Side-chain swaps in a minibinder designed against Parkinson disease protein 7 homolog

Target, Parkinson disease protein 7 homolog: MASKRALVILAKGAEEMETVIPVDVMRRAGIKVTVAGLAGKDPVQCSRDVMICPDTSLEDAKTQGPYDVVVLPGGNLGAQNLSESPMVKEILKEQESRKGLIAAICAGPTALLAHEVGFGCKVTTHPLAKDKMMNGSHYSYSESRVEKDGLILTSRGPGTSFEFALAIVEALVGKDMANQVKAPLVLKD

Starting minibinder, 92 residues: QSKREKYKEIGKKIYEKHKDIISEDKAEDLAKIGILVFGVEEKKKEKGEEVKTKEELEEKFILMVRMSVSVSPEIREIAEELFDALYEVYKQ

Modelled complex:
């Protein structure tokens, strides 16, 4: 009865909805979610000044791997901080090599580009991140609200956060569990 | 001196000019957003690709600022001033 495990990497400037909604939805599905602060254990100032307390530092969370999914929230400054972190590169490269799921939303996919992860995949991003993501033409671009190509799962922005989260749930614990989690959320059809 | 270094210096000057209104951290964030926006355009220029007009770049910069951080009217005005200064370096 081993629960699925998720790592959410939280950096200064992260988008709050894209952080909290996946954490909430994945936990409803019985996934063990670790929110790991990129810069340590201190509360993280997010894009709208919401302070989110991580569960632990990324340094500590890395020693507790592997994870069934690594999740990258967006926020332009948050994604840039993820892109500049050698530790994030190590985590993503290890996840890719073990064929684990990587999920990124909004500007978050640009950290995949920065760390040379998932080249050749079909991806989506926030529309304003498209030019950056397509630099060097390493990916195929999709305008789907959620895009999954093999082990790379991407989505577009705060408004797709629930769809993104439910796609992670489906990938890790199946369609039936995703539907069970979805029903009480009262999402608009 | 690289354009990236000139952009950072402009960010520091904007903070020093407006430090009674904007924090050093917020001014640094605005400058980082500018570096992101102009960095994309500089790479397009290097490849001979079509670049945005000044008006299109300012619209993109202001949208990116609103997307990235909380903005008061005073911070918005500082961001517009910052854009103009960054653009002068970019167009050289």

The site comprised the target's helical residues N76, L77, Q80, E84, L128, D131 and K132, its strand residue D49, and loop residues including K12, S47, R48, H126 and N135. Binder helix 2 ran from target K12 past L77 and Q80 to N135, while helix 3 and the following loop met target N76, L128 and the S47 to D49 stretch. All structures and binding outcomes were computational estimates, and none was measured. Each mutant was made from the parent sequence, meaning the best design up to that point, and replaced it only by ranking better.

1. The double swap I33->Q and S68->L ranked far worse than the starting design. Binder I33 and S68 had both rested against target L77, and S68 had also hydrogen-bonded to target N76. The mutant could not be placed reliably on the target. A polar group beside the leucine, or a bulky group replacing the hydroxyl, could each have been responsible.

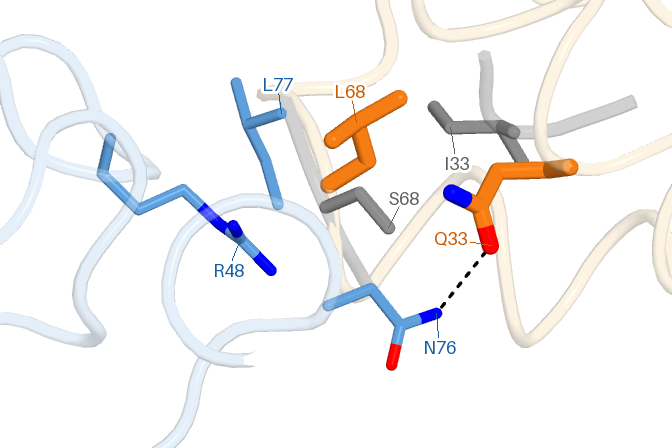
S68->L and I33->Q near target R48, N76 and L77, with old side chains in gray, new ones in orange and target residues in blue. Throughout, dashed lines are the polar contacts of just the one model drawn; the text follows the consensus of the predictions, so the two can differ.

2. K60->R with M67->E was predicted to be beneficial. Binder K60 had only grazed target L128 and D131, whereas R60 lay against L128. Binder E67 kept the methionine's backbone hydrogen bond to target R48 and its contact with L128, but not with H126, and binder S70 lost its bond to target D49. Better arginine packing or an acid near target R48 may have helped. Both swaps entered the parent sequence.

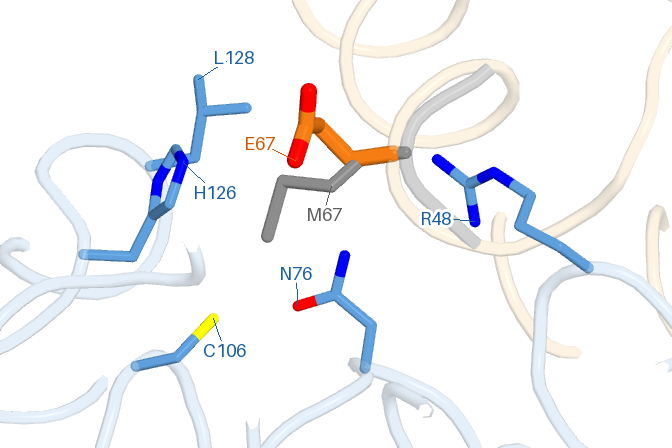
M67->E among target R48, N76, C106, H126 and L128.

3. D29->N with R60->K was predicted to be neutral, and the parent sequence was retained. Binder N29 still touched target L77 but, being uncharged, lost the salt bridge to target K12. Binder K60 traded packing against target L128 for a salt bridge to D131. The changes may have offset each other, or both may have mattered little.

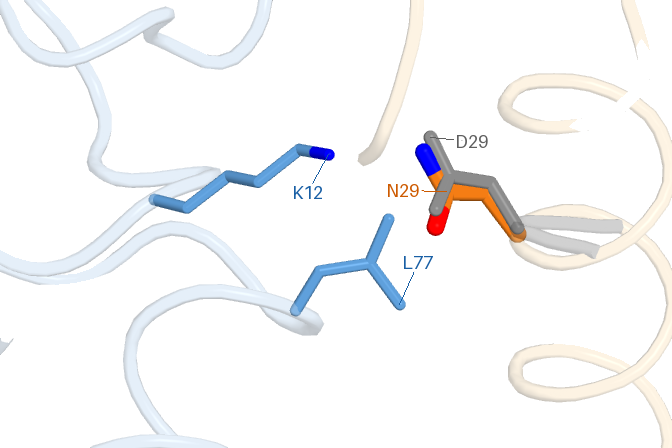
D29->N beside target K12 and L77.

4. With K52->L and S68->D, computed binding went down sharply. Binder loop residue 52 lost its salt bridge to target D131. D68 kept the serine's hydrogen bond to target N76 and added one to that residue's backbone, but binder M64 and E67 both left target L128. New links to target D49 did not compensate. Confining a carboxylate at the interface may have cost more than its bonds returned.

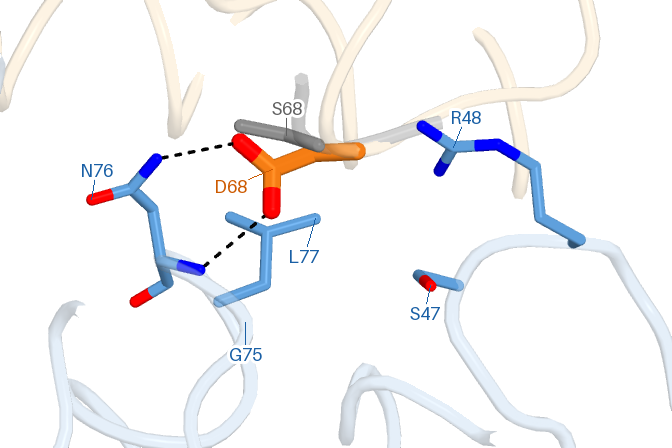
S68->D with target S47, R48, G75, N76 and L77.

5. The mutant carrying L36->H, K47->R and L63->I ranked far worse. Binder L36 had leaned on target N76 and Q80, whereas H36 hydrogen-bonded to target K132 instead. Binder R47 and I63 preserved the contacts with target N135 and L128, respectively, although E67 lost its hold on L128. Disturbed packing at either 36 or 63 was a plausible cause.

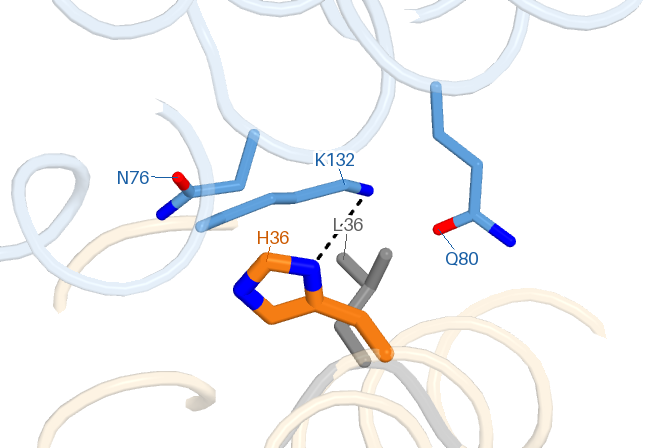
L36->H near target N76, Q80 and K132.

6. I33->L, K52->R and R66->Q together left computed binding about level and were not kept. Each new binder residue did its predecessor's job: L33 covered target L77, R52 paired with target D131, and Q66 made the backbone hydrogen bond to target R48. Elsewhere, binder R60 and S70 gained polar contacts while M64 slipped off target L128.

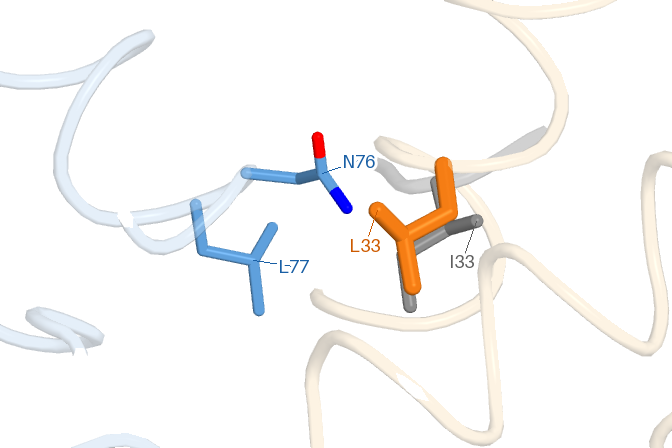
I33->L beside target N76 and L77.

7. After L36->I, R66->L and V69->M, computed binding went up, and all three swaps joined the parent sequence. Binder I36 stayed on target Q80 but no longer reached N76. L66 retained the bond to target R48, which depended on backbone atoms, and M69 was as peripheral as the valine. The gains lay elsewhere, with binder V40 meeting target D131 and E67 meeting target H126. This suggested a subtle resettling of the helices that could not be assigned to one swap.

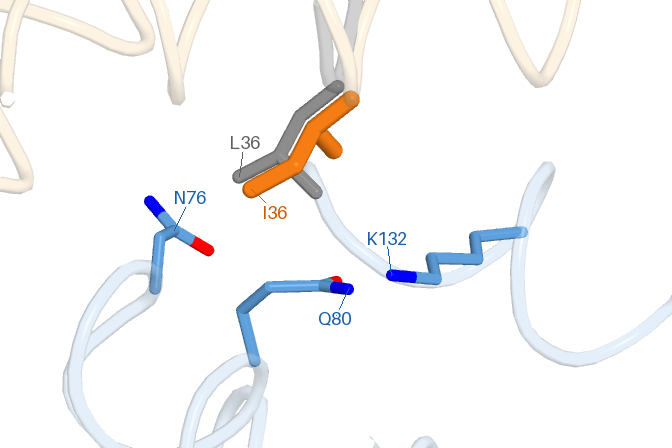
L36->I with target N76, Q80 and K132.

8. The reversions R60->K, L66->R and M69->V ranked about the same as the parent sequence and were not adopted. Binder K60 kept the salt bridge to target D131 but lacked the arginine's packing and backbone bond to L128, and binder E67 left target H126. Contacts at 66 and 69 were unchanged. The result hinted that I36, which remained, had contributed to the preceding gain.

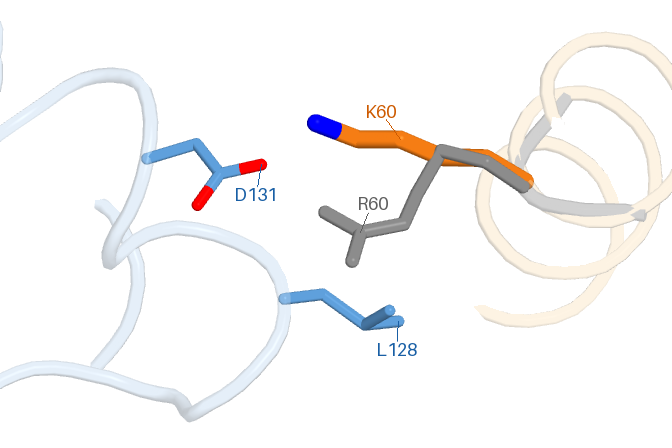
R60->K next to target L128 and D131.

9. K47->D, R60->K and S68->D were jointly predicted to be deleterious. The short binder D47 lost the hydrogen bond to target N135 and only skimmed G136, while K60 again held target D131 without L128. Binder D68 added hydrogen bonds to the backbone of target N76 and L77 but gave up packing against L77. As in mutant 4, extra bonds from an aspartate here accompanied a poorer rank, although other swaps clouded both comparisons.

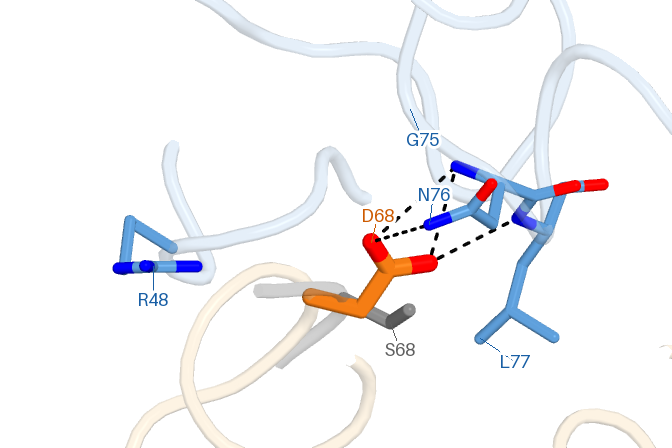
S68->D among target R48, G75, N76 and L77.

10. M64->L with E67->L was predicted to be strongly deleterious. Binder M64 had spanned target N76 and L128, but the shorter, branched leucine reached only L128. L67 kept the backbone bond to target R48 and the contact with H126 while losing L128, from which binder R60 also withdrew. Thinner packing along helix 3 and removal of the acid near target R48 were both possible explanations.

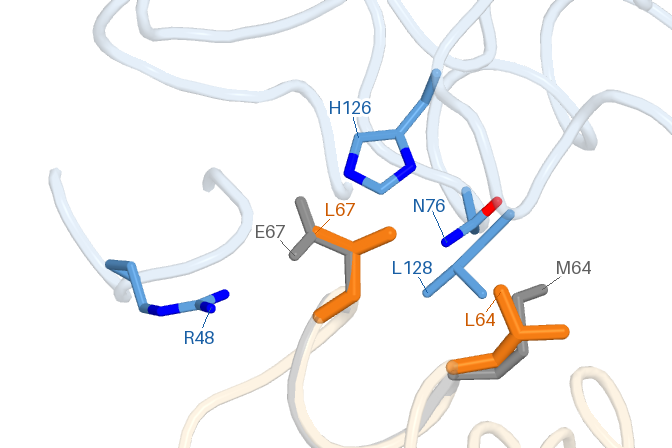
E67->L and M64->L with target R48, N76, H126 and L128.

11. Combining I33->V, L66->E and S68->N gave a mutant that ranked far worse. In the parent sequence, I33 and S68 had covered target L77, S68 had bonded to target N76, and L66 to target R48. No dependable arrangement was obtained for the mutant, so its contacts could not be read. The parallel with mutant 1 suggested that position 68 had little room even for a polar replacement, though both mutants also altered I33.

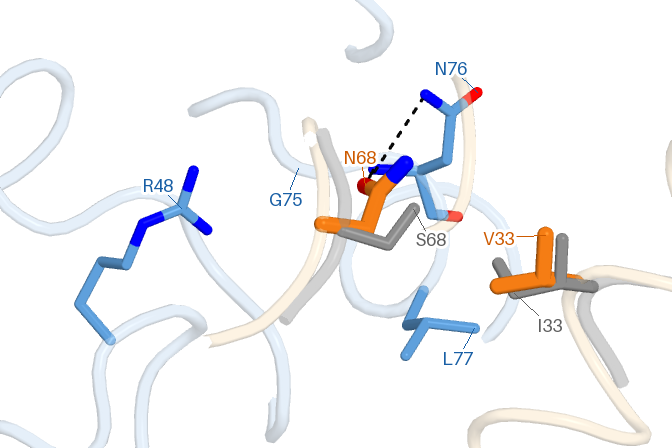
S68->N and I33->V near target R48, G75, N76 and L77.

12. With I36->E, E67->F and M69->V, computed binding went down. Binder E36 replaced simple packing with hydrogen bonds to target N76 and Q80 and a salt bridge to K132. F67 extended to target N76 and C106, and V69 stayed marginal. However, binder R4, K32 and V40 lost target E84, L77 and D131, respectively, so the local gains may have come at the expense of the wider fit.

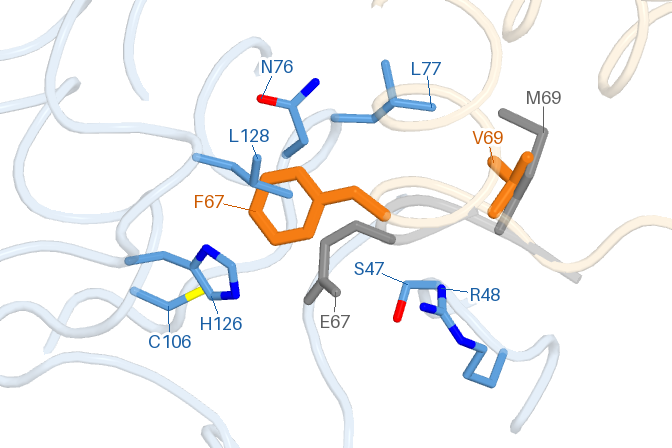
E67->F and M69->V with target S47, R48, N76, L77, C106, H126 and L128.

13. The I33->L, K43->L and E67->L mutant ranked far worse. Binder L33 and L43 maintained the contacts with target L77 and N135, respectively. L67 retained target R48 and L128 but lost H126, while binder D25 parted from target K12 and M64 from target L128. Because L33 had been tolerated in mutant 6 and L67 had also appeared in mutant 10, the loss of E67 was the leading suspect.

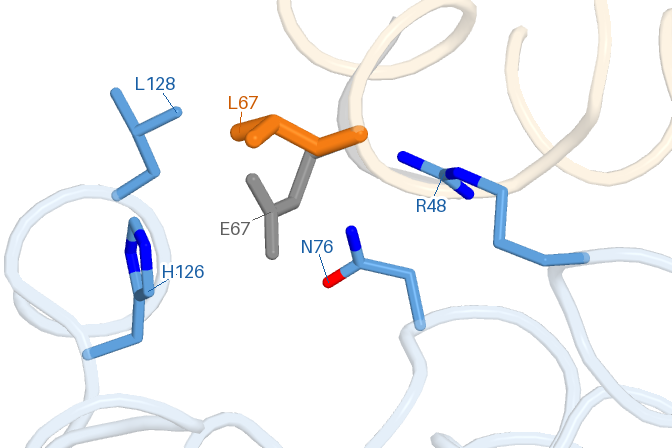
E67->L beside target R48, N76, H126 and L128.

14. I36->L, V40->I and L66->Q were predicted to be deleterious in combination. Binder L36 left target Q80 and scarcely reached K132, and I40 kept target K132 but not D131. Q66 preserved the backbone bond to target R48. Binder R4 and K43 also lost target E84 and N135, respectively. Even conservative changes of shape on helix 2 thus appeared able to loosen its fit.

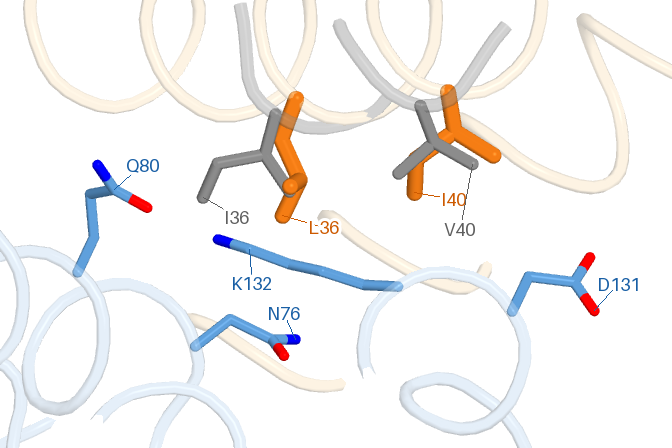
V40->I and I36->L near target N76, Q80, D131 and K132.

15. For D25->E, I36->E and E67->F, computed binding went down. Binder E25 kept the salt bridge to target K12 and added packing there. E36 again bonded to target N76, Q80 and K132, and the F67 ring additionally reached target N76, C106 and A107. Binder V40, however, came away from target D131 and K132, and R4 from target E84. This echoed mutant 12 without separating the effects of E36 and F67.

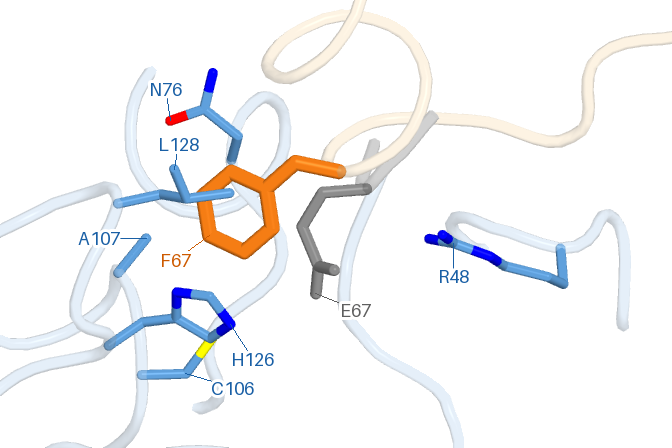
E67->F among target R48, N76, C106, A107, H126 and L128.

16. K32->T, K47->R and S70->N ranked better and were carried forward. Binder S70 had hardly engaged the target in this parent sequence, whereas N70 lay against target R48 and hydrogen-bonded to its backbone, its side chain and D49, as suits an amide that both donates and accepts. Binder M69 gained a backbone bond to target R48, T32 touched target Q80 as well as L77, and R47 kept the bond to target N135. These gains apparently outweighed the lost salt bridges from binder D25 and K44 and the lost packing of R60.

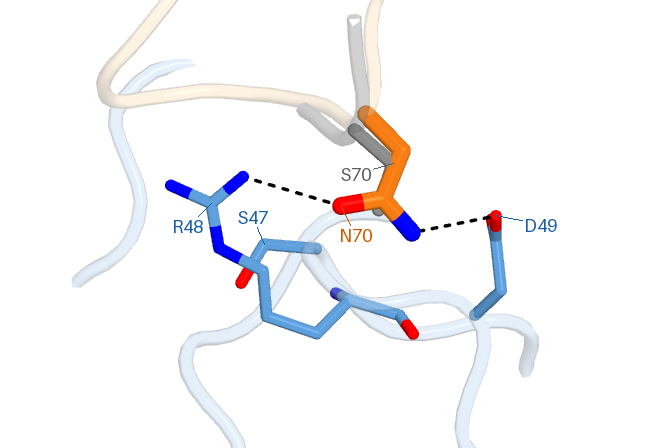
S70->N beside target S47, R48 and D49.

Mutant 16 was the best design overall, ranking far better than the start and having a confidently predicted interface. It carried K32->T, L36->I, K47->R, K60->R, R66->L, M67->E, V69->M and S70->N.

Final sequence: QSKREKYKEIGKKIYEKHKDIISEDKAEDLATIGIIVFGVEEKKKERGEEVKTKEELEERFILMVLESMNVSPEIREIAEELFDALYEVYKQ

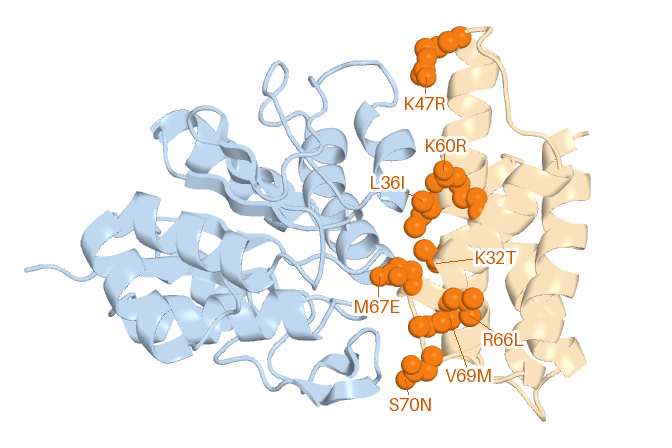
The whole final complex, with the target in pale blue, the binder in pale orange and side chains that differ from the start as orange spheres.

Because swaps were always made in groups, preferences at single positions remained inferences. Around target N76, L77 and Q80, the predictions favored a compact binder surface: a small serine at 68, isoleucine or leucine at 33, isoleucine at 36 and threonine at 32. Around target L128, D131 and K132, they favored binder V40, L63 and the long, flexible M64, with either lysine or arginine at 52 and 60 to meet the aspartate. A long basic residue at binder 47 suited target N135. Near target R48 and D49, the predictions favored glutamate at 67 and asparagine at 70, while positions 66 and 69 bonded through the backbone and accepted different side chains.

The predictions disfavored mutants with a larger or charged residue at binder 68, leucine or phenylalanine at 67, or histidine or glutamate at 36. Added local contacts often went with lower computed binding when packing elsewhere along the helices was lost.